# Editing a nanobody against a DUF1905 protein

Our target was a DUF1905 domain-containing protein from Methylophilus. The site lay mostly along a helical stretch that mixed acidic and hydrophobic side chains, with a strand and some loop residues alongside.

Here is the target sequence: MDGLSYSFNDVIKLWVGSKSTWHYVSLPLAMSDEIHTLSQYHQTKRRGWGAVKVDVAVQGQQWQTSIFPAFEDGRYALFLKADIRKQLGIAAGSEIAVTLTLLW

The binder was a 120-residue nanobody, and it started as: QVQLVESGGGMVQPGGSLRLSCAASGFTISDSFMSWVRRAPGKGPEWVSSILSLSGVPLYADSVKGRFTISRDNAKNTLYLQMNSLKPEDTALYYCAKRYYIDGRRKYDWGQGTQVTVSS

Predicted structure:
Amino acid sequence: MDGLSYSFNDVIKLWVGSKSTWHYVSLPLAMSDEIHTLSQYHQTKRRGWGAVKVDVAVQGQQWQTSIFPAFEDGRYALFLKADIRKQLGIAAGSEIAVTLTLLW
Amino acid sequence: QVQLVESGGGMVQPGGSLRLSCAASGFTISDSFMSWVRRAPGKGPEWVSSILSLSGVPLYADSVKGRFTISRDNAKNTLYLQMNSLKPEDTALYYCAKRYYIDGRRKYDWGQGTQVTVSS
């Protein structure tokens, strides 16, 4: 089931946790619903918190990570690590175009 | 208002083929996760096939893979199920279903179903 790709735009937001602050973008609801359905269909092994492995492309850079079902309405979040943000010159408030490719 | 009307059922011998249709109104079929579900006599509902709205990727239950094909015609707002190599165990009332969400809970709109009978 590899090779399925999804693209969306979002503005980077902050999630303040008890021990850290995370930068993230959220996937649209319809896209999240479809990814969730595919995860269940393939019985993809979960990586804690319902994670889905993806290849991410933003501004010509690619890396692998996981997205998480982080919202009550079922939307996934993509968290953006500090090294990636520094490399891309992006921060909270930046709008980015994201392409995800499912890795299962 | 959402309406789903199934058709194309009938009696067929084992090994035969049928194409089921589901005419949709009140919504655009390509915007929704669409499914076929069947209910055999004396049994509960069994998921058969779905088509994903965004990617158009078809999904199948193991019992029908390689024999059934789900598709949609967006211009006609119609969902199809091509059923080949039919077996007696495929005998069931076949329903078309549209998934939607209320307060994060998954819900379905259903048609009235179309009967498929596979017998010698």

Every complex here was modelled on a computer, and every binding outcome was predicted from those models, with nothing measured. Residues are numbered sequentially along each chain, without an antibody numbering scheme.

Let's get our bearings. The binder's CDR2 loop lay over target E34 and its hydrophobic neighbours, CDR3 faced target D33, and framework residues W47 and Y60 met target Y41. Each round edited the best design so far, which we'll call the baseline. Edited residues always belong to the binder.

## Round 1: R99E

We begin in CDR3, where R99 formed a salt bridge with target D33 and a hydrogen bond with target T37. With glutamate there, the modelled interface deteriorated, and the baseline stood. The variant had no reliable placement, plausibly because an attraction to D33 had become a repulsion.

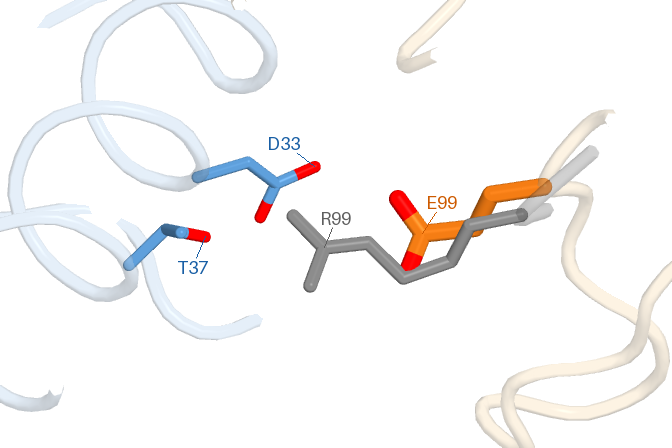
R99E is shown beside target D33 and T37, with the old side chain gray, the new one orange and target residues blue. In every panel, a dashed line is a polar contact in that particular model; only those that persist from model to model count as bonds in the text.

## Round 2: S53D/V57L

Over in CDR2, S53 grazed target E34, and V57 rested against target L4. The pair of edits was predicted to be harmful and was dropped. No dependable binding geometry emerged. An aspartate near E34 may have been repelled, though the larger leucine could also have contributed.

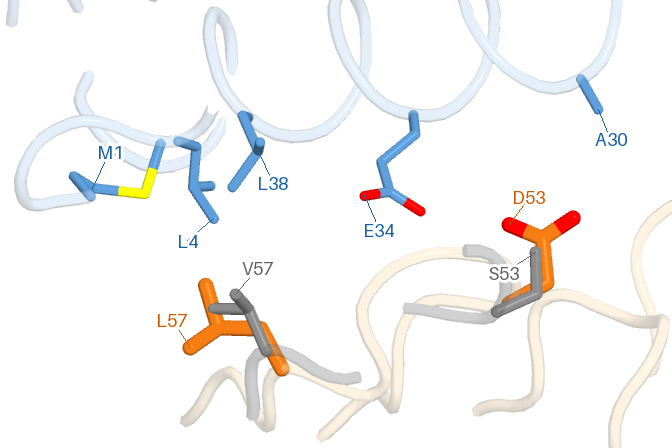
S53D/V57L is shown with target M1, L4, A30, E34 and L38.

## Round 3: S32H/R106K

S32 in CDR1 had no lasting contact, while R106 in CDR3 brushed target D33, H36 and Q40. These edits were predicted to be harmless, but brought no gain and were not kept. H32 stayed out of contact, and K106 formed a salt bridge with D33, so a new bridge did not guarantee progress.

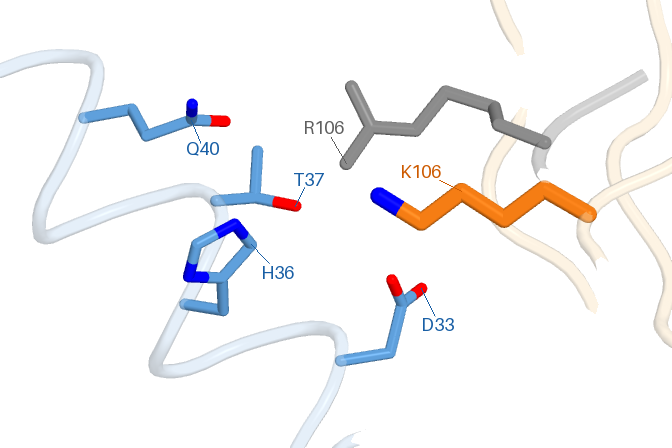
R106K is shown with target D33, H36, T37 and Q40.

## Round 4: F33R/L52N/S55G

F33 in CDR1 lay against target T37. In CDR2, L52 nestled among target E34, T37 and L38, and S55 hydrogen-bonded to E34 through backbone and side chain. The modelled interface deteriorated sharply, leaving the baseline in place. The binder could not be positioned with confidence. Lost hydrophobic packing and the missing serine hydroxyl were both plausible causes.

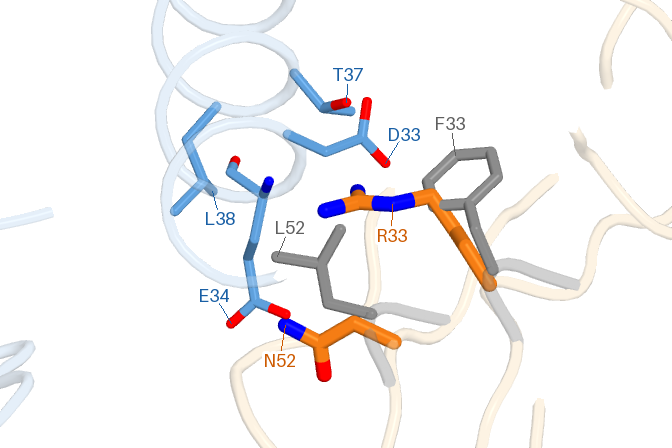
L52N and F33R are overlaid on the earlier design's pose, with target D33, E34, T37 and L38.

## Round 5: I102D/R106K

Back in CDR3, I102 made no steady contact, and R106 only skimmed target D33, H36 and Q40. The modelled interface was essentially unchanged, so the baseline stayed. K106 again paired with D33, while D102 was probably tolerated because it did not engage the target.

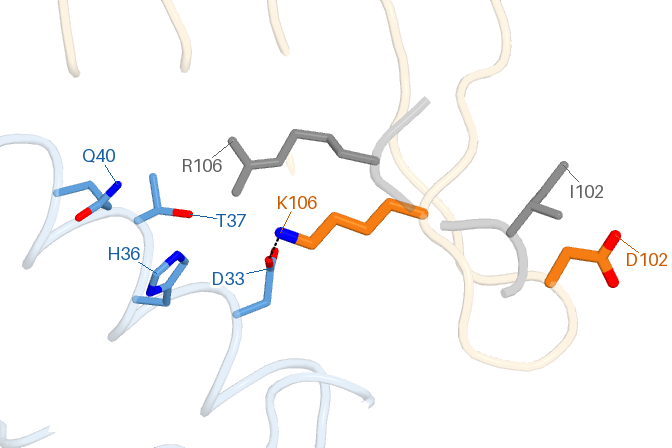
I102D/R106K is shown with target D33, H36, T37 and Q40.

## Round 6: R106Y

What about tyrosine in place of that same arginine, loosely touching target D33, H36 and Q40? The edit was predicted to be harmless, though it was not adopted. Y106 hydrogen-bonded to D33 and lay against D33 and H36. Meanwhile, binder Y101 left D33 for target D73, so gains and losses may have cancelled.

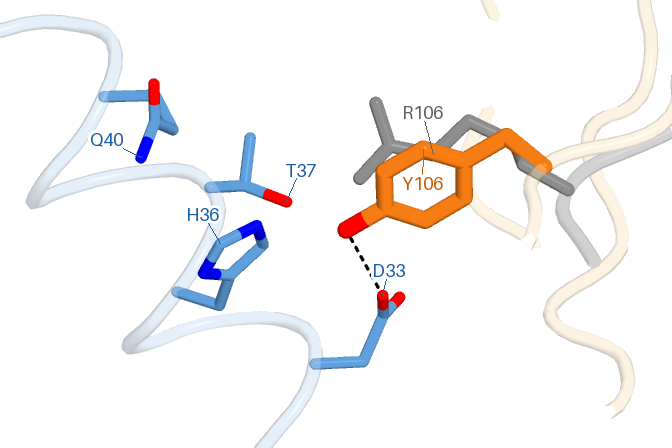
R106Y is shown with target D33, H36, T37 and Q40.

## Round 7: L52R

Here arginine replaced the CDR2 leucine seated against target E34, T37 and L38. This was predicted to be very harmful, and leucine stayed. You might have expected a salt bridge to E34, but no convincing complex formed. The position probably needed a compact hydrophobic side chain more than a complementary charge.

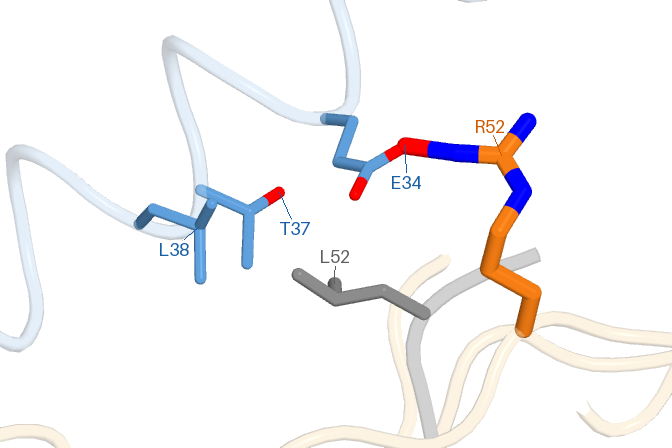
L52R is shown with target E34, T37 and L38.

## Round 8: R99Y

R99, the partner of target D33 and T37, now became tyrosine. The modelled interface deteriorated severely, and the edit was discarded. Again the binder's placement was uncertain. Since both an acid and a neutral ring fared badly, the likely requirement was arginine's positive charge and reach.

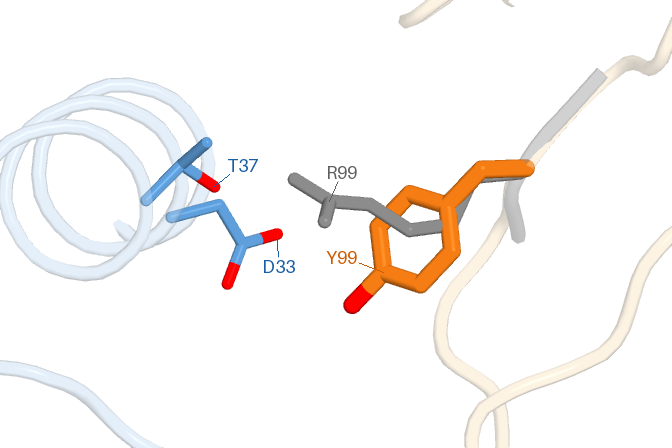
R99Y is shown with target D33 and T37.

## Round 9: L54F

L54 in CDR2 touched target A30, M31 and E34, with a backbone hydrogen bond to E34. With phenylalanine, the modelled interface improved, giving us a new baseline. F54 kept those contacts and reached target Y6. Elsewhere, binder Y101 gained contact with A30, and binder L52 lost target T37. The broader ring probably filled this largely hydrophobic patch more completely.

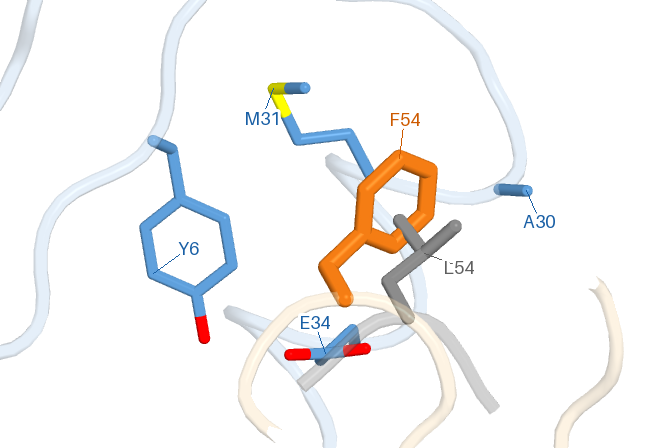
L54F is shown with target Y6, A30, M31 and E34.

## Round 10: Y101F/R106K

In this baseline's CDR3, Y101 lay against target L29, A30 and D33 and hydrogen-bonded to D33, while R106 now had a salt bridge to D33. The edits were predicted to be helpful, and both were carried forward. F101 kept the packing without the hydrogen bond, and K106 kept the bridge. Removing the hydroxyl may have eased crowding around D33, but neither edit was tested alone.

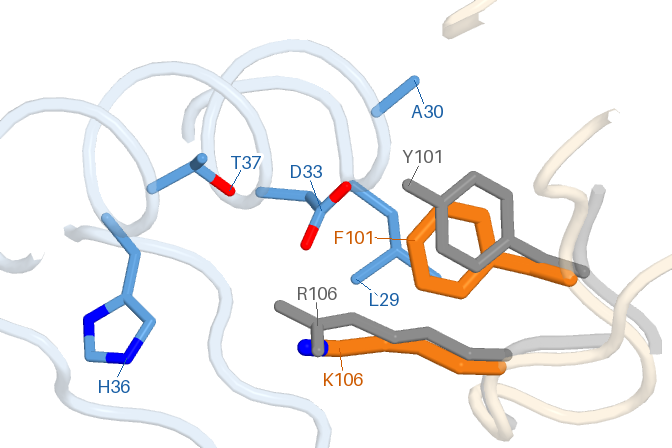
Y101F/R106K is shown with target L29, A30, D33, H36 and T37.

## Round 11: F54W/G104P

F54 covered target Y6, A30, M31 and E34, while G104 in CDR3 hovered at the edge of target L29 and D73. The modelled interface deteriorated greatly, and neither edit survived. There was no trustworthy arrangement to inspect. Tryptophan may have been too large, or proline may have distorted the loop.

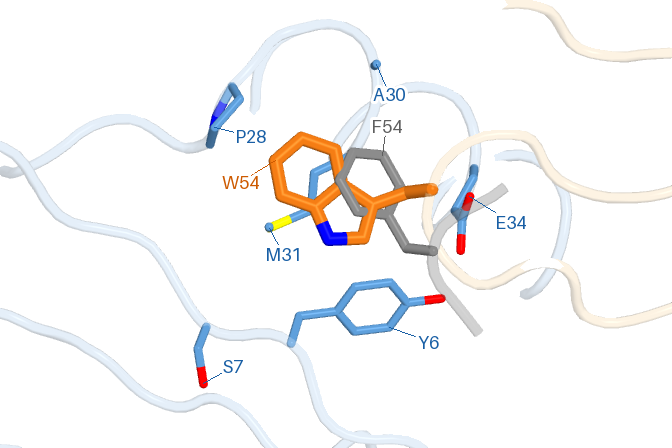
F54W is shown with target Y6, S7, P28, A30, M31 and E34.

## Round 12: F33H/F101Y/G104F

F33 leaned on target T37, F101 on target L29, A30 and D33, and G104 just reached target L29 and D73. Together the edits were predicted to be harmful, so the baseline held. H33 only grazed D33 and T37, Y101 regained its hydrogen bond to D33, and F104 settled against L29 and D73. The restored hydroxyl or the loss of glycine's flexibility might have outweighed the added contacts.

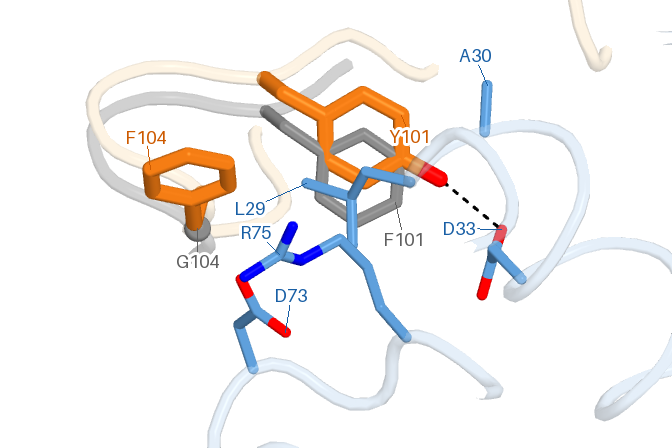
F101Y and G104F are shown with target L29, A30, D33, D73 and R75.

## Round 13: L52Y/V57I/K106Y

L52 sat against target E34 and L38, V57 touched target L4, and K106 paired with target D33. A steep deterioration of the modelled interface followed, and the set was rejected. No clear binding mode remained. Given round 7, a bulky residue at 52 was a reasonable suspect, although the other edits could not be cleared.

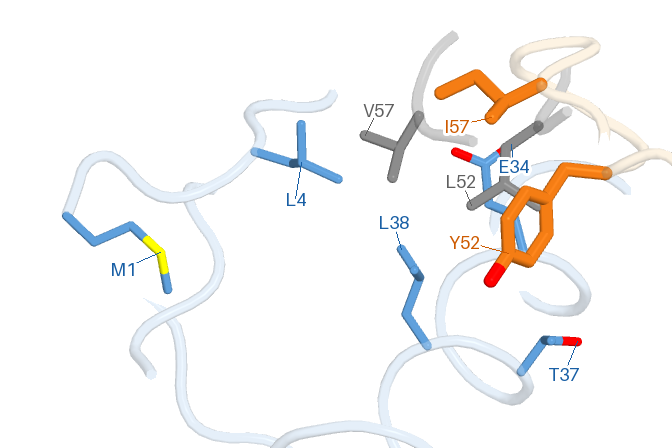
L52Y and V57I are shown with target M1, L4, E34, T37 and L38.

## Round 14: G104D/K106R

G104 lightly touched target L29 and D73, and K106 held its bridge to target D33. This combination was predicted to be harmful and was set aside. R106 preserved the bridge, while D104 pressed against L29 and brought its negative charge close to D73. That repulsion seemed the likelier cause.

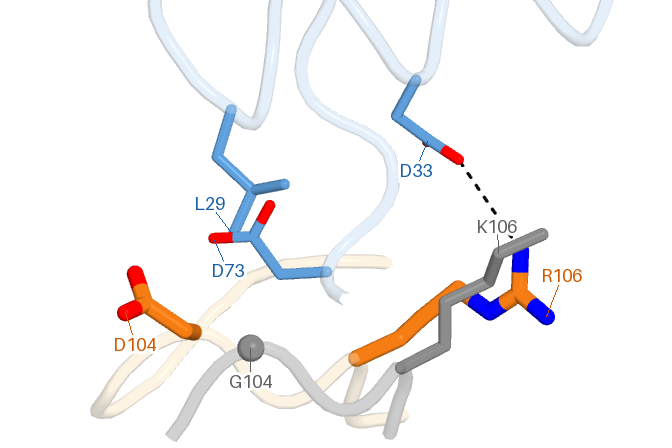
G104D/K106R is shown with target L29, D33 and D73.

## Round 15: F33Q/S53R/I102S

These edits spanned all three CDRs. F33 rested on target T37, S53 made a backbone hydrogen bond to target E34, and I102 had no regular partner. The modelled interface improved, and the trio entered the baseline. Q33 only brushed target D33 and T37, R53 kept the backbone bond, and S102 remained free. The contacts offered no clear explanation, though extra positive charge may have suited the acidic helix.

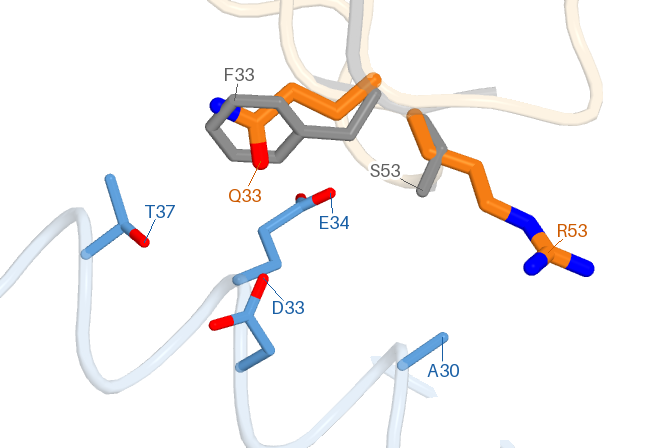
S53R and F33Q are shown with target A30, D33, E34 and T37.

## Round 16: F54L/K106S

F54 spanned target Y6, A30, M31 and E34, and K106 was paired with target D33. The edits were predicted to be strongly harmful, and the baseline was retained. L54 lost Y6, and S106 made no stable contact. The binder also lost R53's backbone bond to E34, S55's packing on target L4 and R99's packing on D33, although its L52 regained target T37 and its K65 hydrogen-bonded to target Y41. Weakening CDR2 and CDR3 together probably loosened the whole fit.

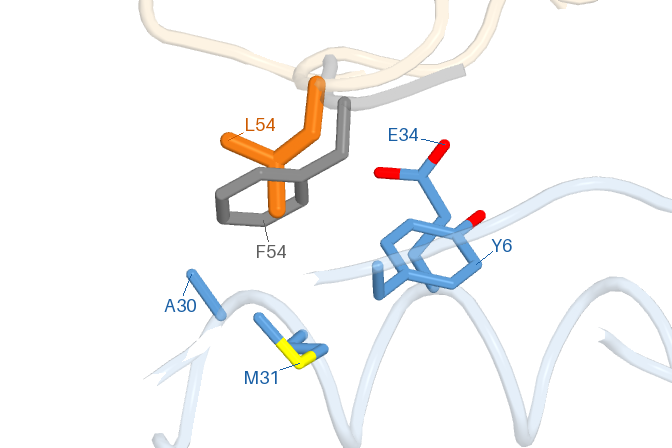
F54L is shown with target Y6, A30, M31 and E34.

## Round 17: D103G/Y108D

Neither D103 nor Y108, both in CDR3, touched the target consistently. Their replacement was predicted to be helpful, and this became the baseline. The new residues made no steady contact either. Binder K65 came to rest on target Y41, and binder R99 lost its packing on target D33 while keeping the salt bridge. Those shifts hardly explained the gain, which may have come from loop shape.

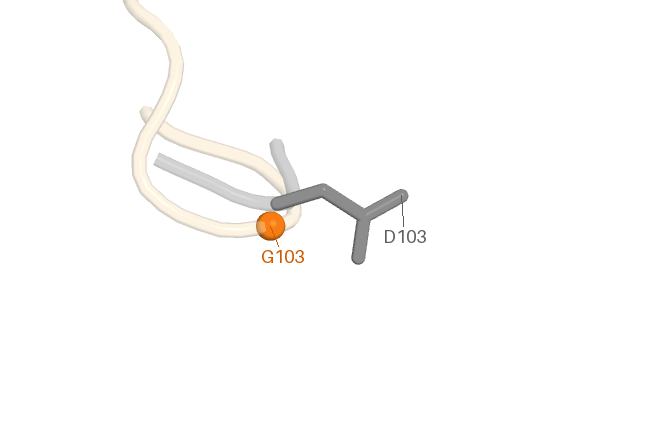
D103G is shown, with no target residue near enough to be drawn.

## Round 18: F54L/F101Y

F54 lay across target Y6, A30, M31 and E34, and F101 across target L29, A30 and D33. When both returned to their starting identities, the modelled interface deteriorated markedly, so the phenylalanines stayed. L54 kept the same partners, even Y6, while Y101 hydrogen-bonded to D33 and lost A30. Merely reaching Y6 was apparently not enough, and how fully these side chains covered the surface may have mattered more.

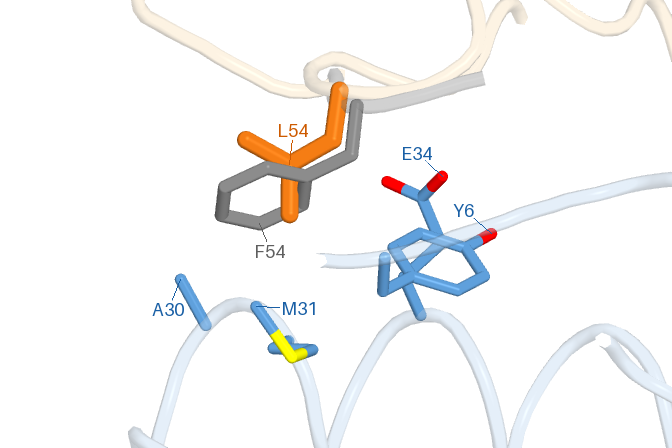
F54L is shown against target Y6, A30, M31 and E34.

## Round 19: I29V/Q33L/K107G

Binder I29 in CDR1 and K107 in CDR3 had no persistent contacts, while binder Q33 skimmed target D33 and T37. The set was predicted to be highly harmful and was not kept. L33 packed against T37, but binder F101 left target L29 and A30 and picked up target Q40, and binder K65 lost target Y41. The edits may have rearranged the loops, though no single one could be blamed.

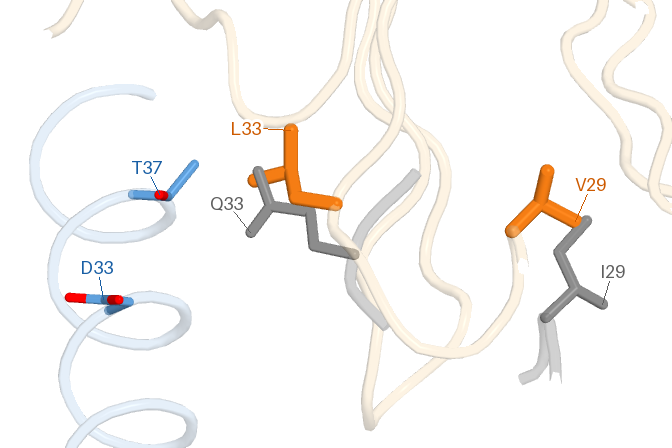
Q33L and I29V are shown with target D33 and T37.

## The design with F33Q/S53R/L54F/Y101F/I102S/D103G/R106K/Y108D

The best design overall came from round 17 and also carried the edits of rounds 9, 10 and 15. Its modelled interface was greatly improved over the start and was predicted with confidence.

Here is its sequence: QVQLVESGGGMVQPGGSLRLSCAASGFTISDSQMSWVRRAPGKGPEWVSSILRFSGVPLYADSVKGRFTISRDNAKNTLYLQMNSLKPEDTALYYCAKRYFSGGRKKDDWGQGTQVTVSS

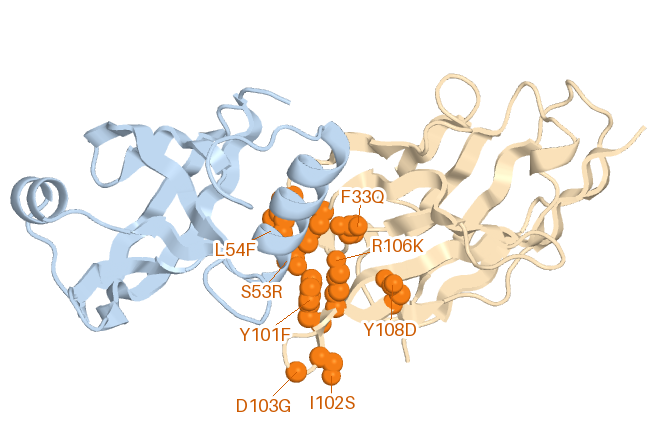
The whole final complex is shown with the target pale blue, the binder pale orange and side chains that differ from the start as orange spheres.

So what did this target want? In CDR2, the predictions favoured a close hydrophobic fit around target E34. That meant leucine at 52 against target L38, phenylalanine at 54 over target Y6, A30 and M31, and a retained valine at 57 against target M1 and L4. Binder residues 53 to 55 supplied hydrogen bonds to E34. Further along, binder W47, L59, Y60 and K65 held target Y41.

In CDR3, they favoured positive charge facing target D33, above all arginine at 99. Lysine at 106 joined it, although that position had tolerated tyrosine early on. Phenylalanine at 101 against target L29 and A30, glycine at 104 and glutamine at binder position 33 also belonged to the favoured design, but the evidence for each came only from combined edits.

Finally, the predictions argued against replacing R99 or putting large or polar residues at 52. More tentatively, they disfavoured tryptophan at 54 and acids at 53 or 104, close to the target's own acids. An extra hydrogen bond or contact was never, by itself, a dependable sign of stronger predicted binding.